User: What surface does this minibinder cover on its target, the Impact N-terminal domain-containing protein from Mycoplasmopsis bovis?

Target sequence: MYVARCEYEIKKSRFIGYVFDILSKEEVKTYEQMLRKEHKKSTHICHAYSFYNNQSHNSGFNDDGEPSGTAGRPIARAIQLKSVENIAVFVVRYYGGIKLGGGGLIRAYNKCANLVIDEYINIKRG

Starting binder: MSPEERRVERMRRRLERARRAVLAALESNADAKSIMRALDEFSSAFREYRRAVREYRRRRRAARQ

This is the structural model for those sequences.
Amino acid sequence: MYVARCEYEIKKSRFIGYVFDILSKEEVKTYEQMLRKEHKKSTHICHAYSFYNNQSHNSGFNDDGEPSGTAGRPIARAIQLKSVENIAVFVVRYYGGIKLGGGGLIRAYNKCANLVIDEYINIKRG
Amino acid sequence: MSPEERRVERMRRRLERARRAVLAALESNADAKSIMRALDEFSSAFREYRRAVREYRRRRRAARQ
């Protein structure tokens, strides 16, 4: 179902990145529900997506209870910086007991997103 | 150079500056607000660059007809 998966750990927090191919917002909802079933004990499941439908561009992101702008926005910008389309990127976080701060959160979500998108690109291009 | 071509080049330079600013902020001790400002500028520059490219392509198609 997912194309790429990675793990990233910092200050005892675990971040698990997933990339899915998508062509619709309904697929984003489906994959979110799937990940919530798999990761029932996670603290946050954040995401961003970007896709084209008949030349119409659709994008969005969600912080899932992280401080505003610290999770979904960094993931969305990783998608833009990597110049990939028709994907959704999810980052599942298990809190490890050491606070990261706002800047730390932004860096962690961006890092995890970049790692899993790099893996996605590697898989798609052989 | 057409006005549309000039705008594409201006927006390309803005986007490259914004990209560098994001990378610098992420590699430094910048606080959350500073990183968010850089990310917001990058998003704005990215959107304007795409718009400039679309307008250039539209005008070029119209000129061929």

Reply: It covers a mostly helical surface, formed by the target's Arg73 to Leu81 and Gly102 to Asn110 stretches, along with Gly69 in a loop and His57 in a strand. The 65-residue binder meets it with two helices and their connecting loop. All structures and changes in binding here are predictions, not measurements. Each variant is compared with the parent sequence, meaning the best design so far, and every swap is in the binder.

User: How would you categorise Val22 to Ala with Arg50 to Val: affinity-enhancing, affinity-reducing or affinity-neutral?

Reply: Affinity-reducing, by prediction. In helix 1, Ala22 loses valine's faint contact with target Leu81. In helix 2, Val50 loses arginine's hydrogen bond and packing with target His57. The binder's Leu26 gains contact with target Asn110, but its backbone and that of Ala25 stop hydrogen bonding to target Arg107. Neither swap can be blamed alone.

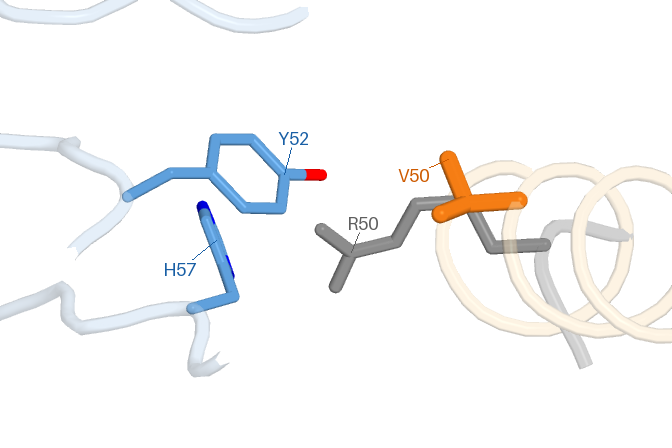
Arg50 to Val beside target Tyr52 and His57, with the old side chain gray, the new one orange and target residues blue. Dashes in these pictures mark polar contacts in a single prediction; the description keeps to bonds found in a majority of the models.

User: Does Arg19 to Ala with Ile35 to Asn impair binding?

Reply: Yes, predicted binding is severely impaired. In the parent sequence, Arg19 in helix 1 rests against target Leu81, and Ile35 in helix 2 against target Ile106. The variant has no reliable placement on the target. Shortening one side chain and making the other polar may deprive both hydrophobic spots of cover.

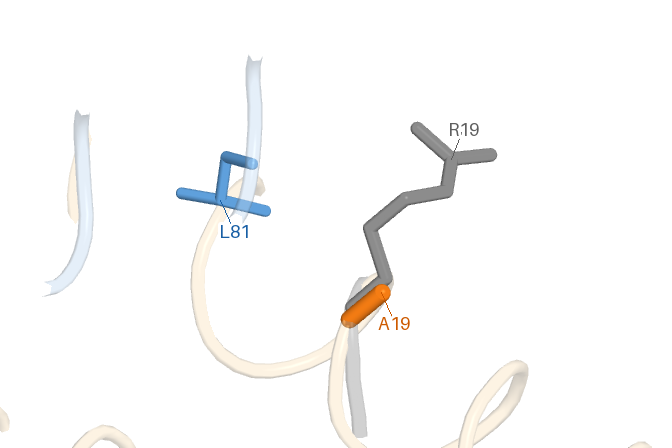
Arg19 to Ala near target Leu81, with the variant overlaid on the parent's pose.

User: Is Leu39 to Trp with Phe46 to Asn an upgrade over the parent sequence?

Reply: No, it's a predicted downgrade. Along helix 2, Leu39 lies against target Arg73, Pro74 and Arg77, and Phe46 against target Gln80. The variant's contacts are uncertain. Tryptophan may be too bulky, or asparagine may offer too little packing surface.

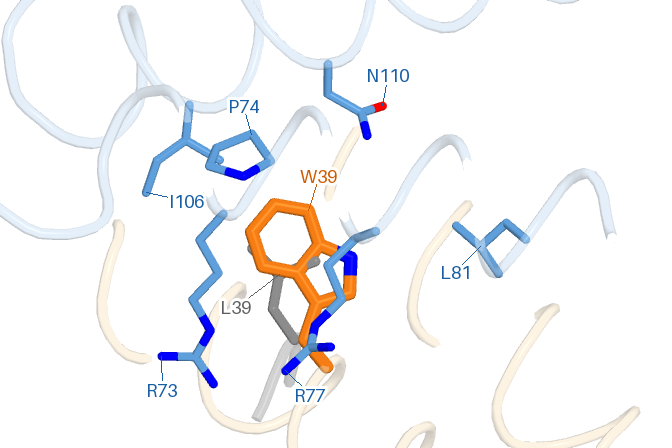
Leu39 to Trp among target Arg73, Pro74, Arg77 and Ile106.

User: Which category fits Ile35 to Thr with Phe42 to Tyr?

Reply: Strongly affinity-reducing, as modelled. Ile35 normally meets target Ile106, while Phe42, also in helix 2, sits against target Arg77, Gln80 and Leu81. No dependable binding arrangement emerges for the variant. Both swaps add a hydroxyl, which could be costly to bury without a hydrogen-bond partner.

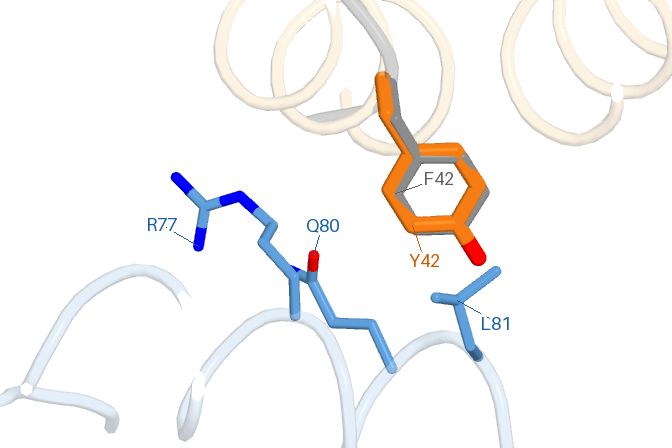
Phe42 to Tyr, overlaid on the parent's pose, beside target Arg77, Gln80 and Leu81.

User: Does Leu26 to Tyr impair binding?

Reply: Yes, binding is expected to suffer greatly. Leu26 sits late in helix 1, where its backbone hydrogen bonds to target Arg107. With tyrosine, the binder's position is unclear. Tyrosine has the same backbone atoms, so its large ring may be disturbing the fit that brings them to the arginine.

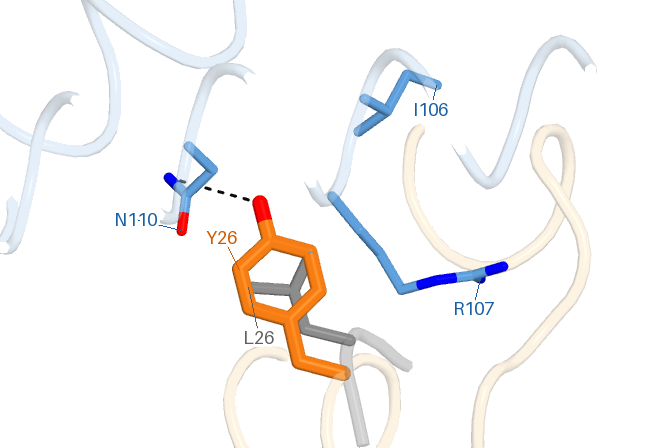
Leu26 to Tyr near target Ile106, Arg107 and Asn110.

User: Is Ala25 to Leu with Phe42 to Leu an upgrade?

Reply: No, it's computed to be a downgrade. Ala25 in helix 1 offers its backbone to target Arg107, and Phe42 covers the patch around target Leu81. The new contacts cannot be trusted, but either added bulk near the binder's loop or loss of the broad aromatic ring could be responsible.

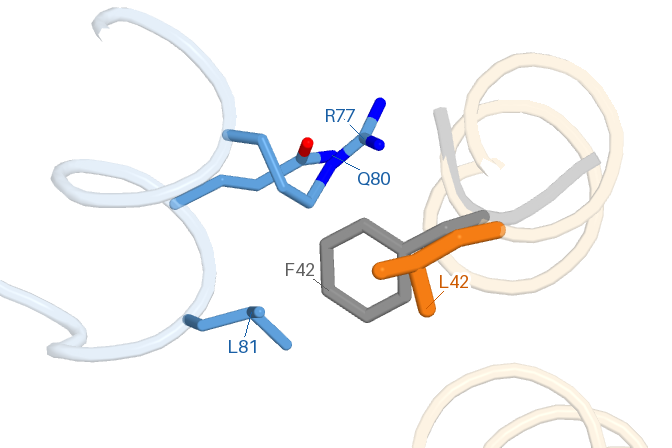
Phe42 to Leu beside target Arg77, Gln80 and Leu81.

User: How would you categorise Met36 to Phe?

Reply: Affinity-reducing in the predictions. Met36 in helix 2 fits against target Gly69 and Ile106, whereas the variant finds no convincing placement. A rigid ring may suit this spot less well than an aliphatic chain that can adjust its shape.

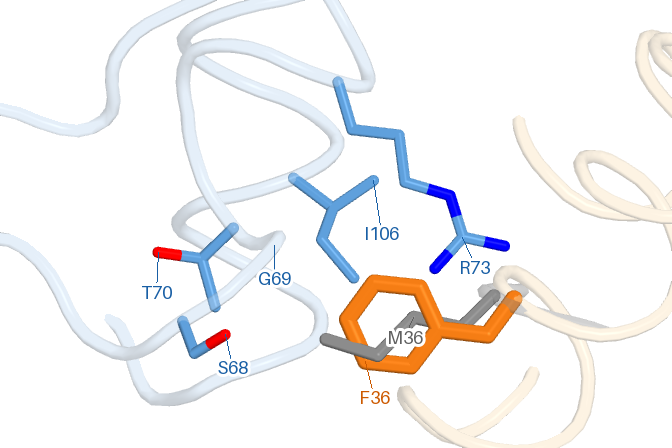
Met36 to Phe near target Ser68, Gly69, Thr70 and Ile106.

User: Does Ala25 to Trp impair binding?

Reply: Yes, modelled binding is impaired. Ala25 engages target Arg107 through its backbone, and the variant's arrangement is unresolved, so the contacts don't explain the loss. This single swap does suggest that a very large side chain is unwelcome here.

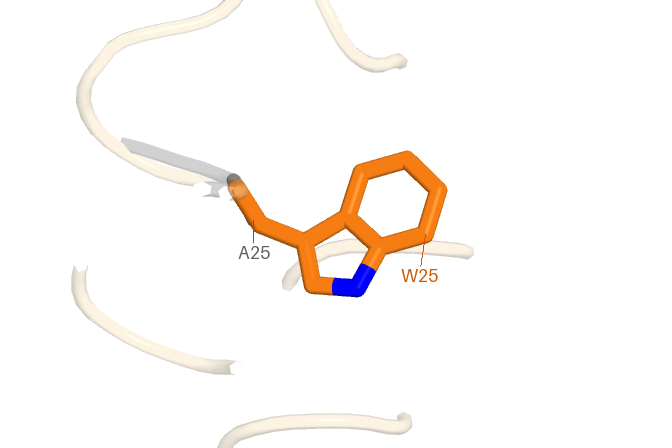
Ala25 to Trp, with no target residue close enough to be drawn.

User: Is Ala30 to Val with Ser43 to Ala an upgrade?

Reply: Yes, it's a large predicted upgrade, and this variant becomes the parent sequence. In the binder's loop, Val30 keeps the backbone hydrogen bond to target Arg107. In helix 2, Ala43 still touches target Arg77 but gives up serine's hydrogen bond to it, and the backbone of binder Leu39 loses its bond to that arginine too. Binder Leu26 gains packing against target Asn110.

These contacts don't readily explain so large a gain. Alanine favors helices more than serine does, and valine might steady the loop, but neither swap is tested alone.

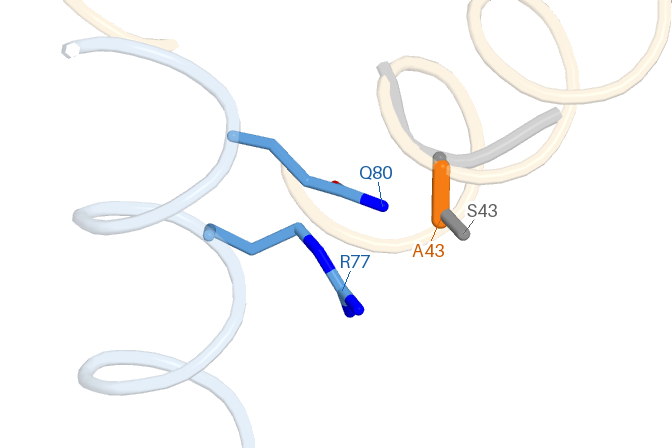
Ser43 to Ala beside target Arg77 and Gln80.

User: Which category fits Leu39 to Met?

Reply: Affinity-enhancing, by prediction, so Met39 joins Val30 and Ala43 in the parent sequence. Methionine keeps leucine's contacts with target Pro74 and Arg77 and also reaches target Ile106. Its longer, unbranched chain seems to bridge the two helical stretches of the target without tryptophan's bulk.

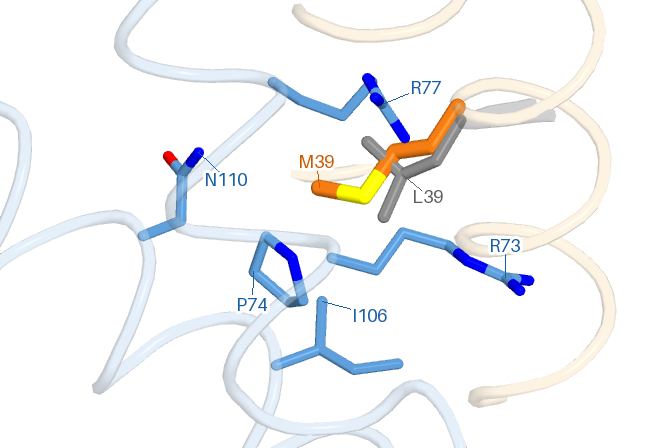
Leu39 to Met among target Pro74, Arg77 and Ile106.

User: Does Ala43 to Ile impair binding?

Reply: Yes, computed binding falls sharply. Ala43 sits against target Arg77, and with isoleucine the binder has no well-defined position. The gap probably holds a small residue such as alanine or serine but is too tight for a larger, branched one.

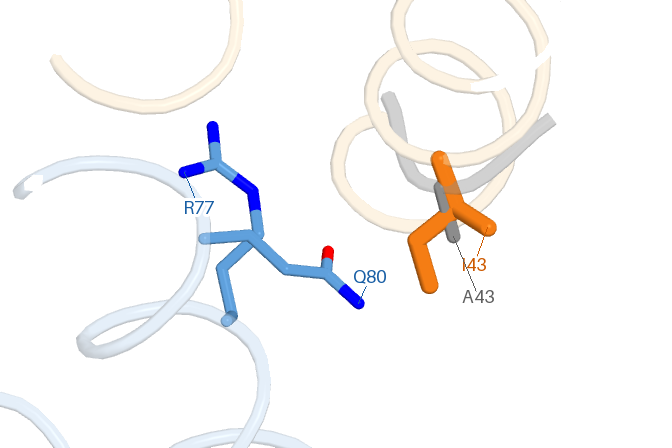
Ala43 to Ile beside target Arg77 and Gln80.

User: Is Phe46 to Tyr an upgrade?

Reply: No, it's a sideways move in predicted binding, so Phe46 stays. Either ring lies against target Gln80, and the hydroxyl finds no new partner. Binder Leu26 picks up packing with target Arg107, without evident benefit.

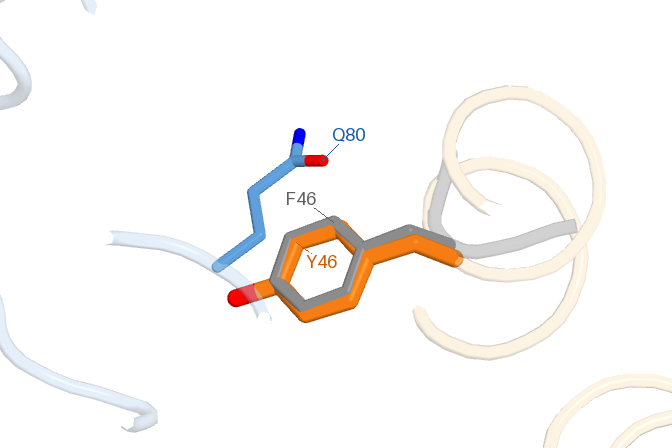
Phe46 to Tyr beside target Gln80.

User: How would you categorise Met36 to Leu?

Reply: Affinity-neutral, as modelled, and it isn't carried forward. Leucine preserves the contacts with target Gly69 and Ile106, and binder Leu26 again settles against target Arg107. Given the phenylalanine result, this site appears to prefer a medium-sized aliphatic side chain.

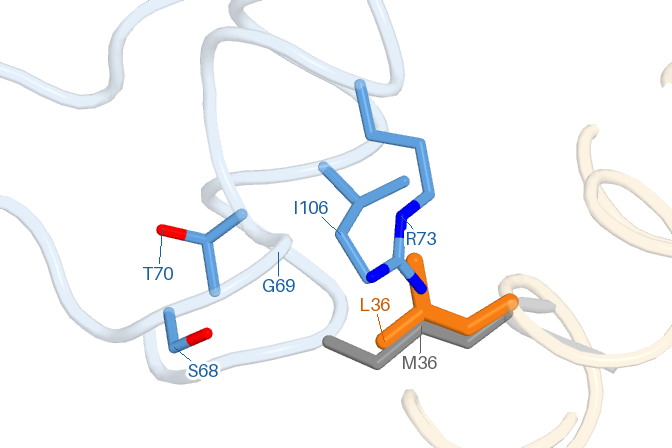
Met36 to Leu near target Ser68, Gly69, Thr70 and Ile106.

User: Does Arg60 to Glu impair binding?

Reply: No; predicted binding is left intact, and the parent sequence stands. Neither residue makes lasting contact with the target from this far end of helix 2, which probably explains why reversing the charge matters so little.

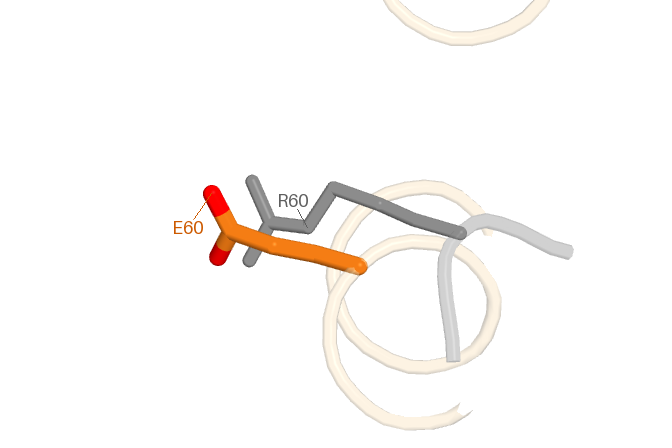
Arg60 to Glu, with no target residue near enough to show.

User: Is Arg19 to Lys with Phe46 to Tyr an upgrade?

Reply: No, it's computed as a sideways move, and neither swap is kept. Lys19 still leans on target Leu81 but lacks the hydrogen bond that Arg19 makes to that residue's backbone in the current parent. Tyr46 stays against target Gln80, and binder Leu26 adds packing with target Arg107. The lost bond looks dispensable in this combination.

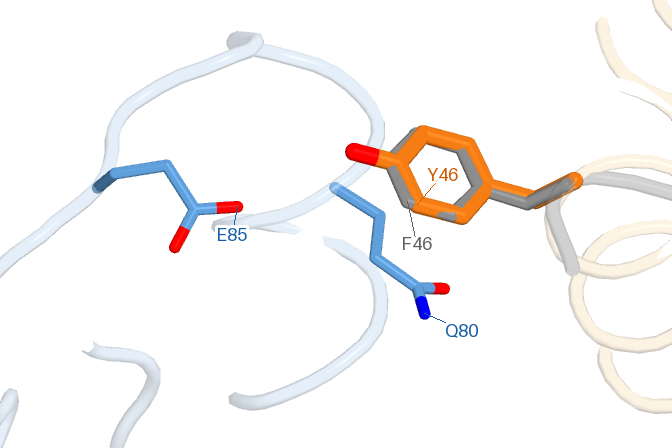
Phe46 to Tyr near target Gln80 and Glu85.

User: Which category fits Leu26 to Val with Ala32 to Ser?

Reply: Strongly affinity-reducing, the predictions say. Leu26 bonds through its backbone to target Arg107 and rests against target Asn110, while Val26 only grazes them. Binder Ala25 also loses its backbone bond to that arginine. Early in helix 2, Ser32 keeps alanine's contact with target Gly102. The losses point toward valine, which is shorter and less suited to helices, though serine may contribute.

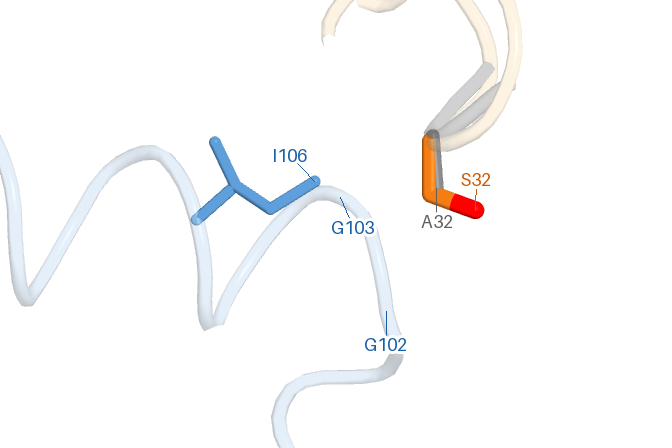
Ala32 to Ser beside target Gly102, Gly103 and Ile106.

User: Does Arg50 to His impair binding?

Reply: No; binding is expected to stay about the same, and Arg50 is retained. In the current parent it hydrogen bonds to target Tyr52 and His57, lies against the latter and forms a salt bridge with target Glu85. His50 holds none of these contacts. Such polar interactions may yield little net gain because water competes for the same groups.

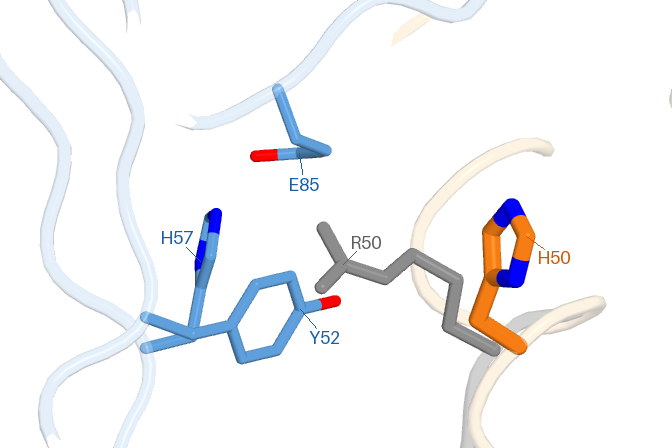
Arg50 to His near target Tyr52, His57 and Glu85.

User: Is Asp40 to Asn an upgrade?

Reply: No, it's a predicted sideways move, leaving the parent sequence unchanged. Asp40 in helix 2 forms a salt bridge with target Arg73, which the uncharged asparagine only brushes. That charge pair apparently contributes little.

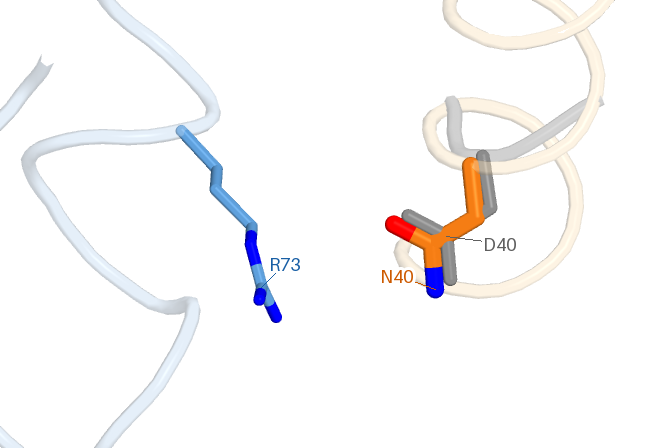
Asp40 to Asn beside target Arg73.

User: Does Leu26 to Arg impair binding?

Reply: Yes, modelled binding is heavily impaired. Leu26 contacts target Arg107 and Asn110, but the variant cannot be placed with confidence. A positive charge beside target Arg107 may be repelled. Since uncharged tyrosine also fares badly, shape probably matters too.

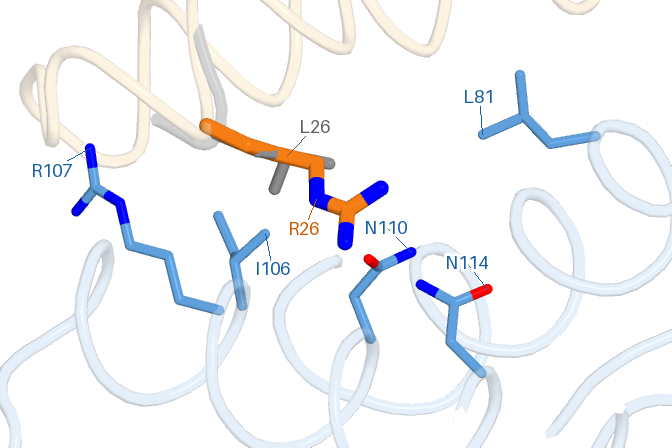
Leu26 to Arg, overlaid on the parent's pose, near target Ile106, Arg107 and Asn110.

User: Which design comes out best overall?

Reply: The one carrying Ala30 to Val, Leu39 to Met and Ser43 to Ala, which is predicted to bind far better than the start and has a confidently modelled interface.

Its sequence: MSPEERRVERMRRRLERARRAVLAALESNVDAKSIMRAMDEFASAFREYRRAVREYRRRRRAARQ

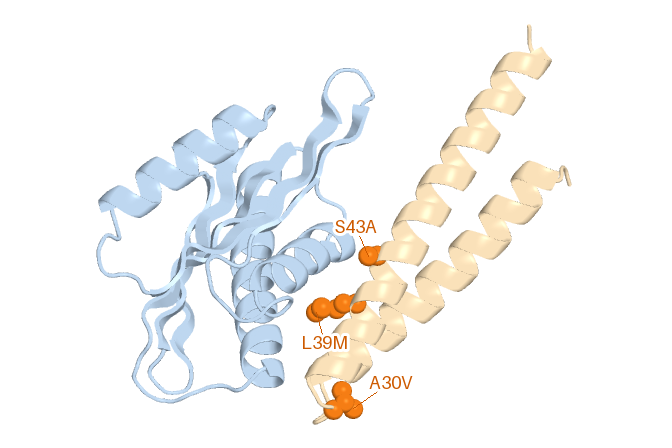
The whole final complex, with the target pale blue, the binder pale orange and side chains that differ from the start as orange spheres.

User: What does this target want from a binder?

Reply: The predictions favor a snug nonpolar face on helix 2, beside a turn where binder Ala25, Leu26, Ser28 and Val30 offer their backbones to target Arg107. Around that turn they favor leucine at binder position 26, a small residue at 25, and valine at 30 in combination with alanine at 43.

Along helix 2, they favor methionine at 39 to span target Pro74, Arg77 and Ile106, methionine or leucine at 36, and a small side chain at 43. Phenylalanine and tyrosine serve equally at 46. Binder Ile35 and Phe42 look worth keeping, though the evidence comes only from paired swaps. The salt bridges from binder Asp40 and Arg50 each appear optional.

The predictions argue against tryptophan at binder position 25, tyrosine or arginine at 26, phenylalanine at 36 and isoleucine at 43.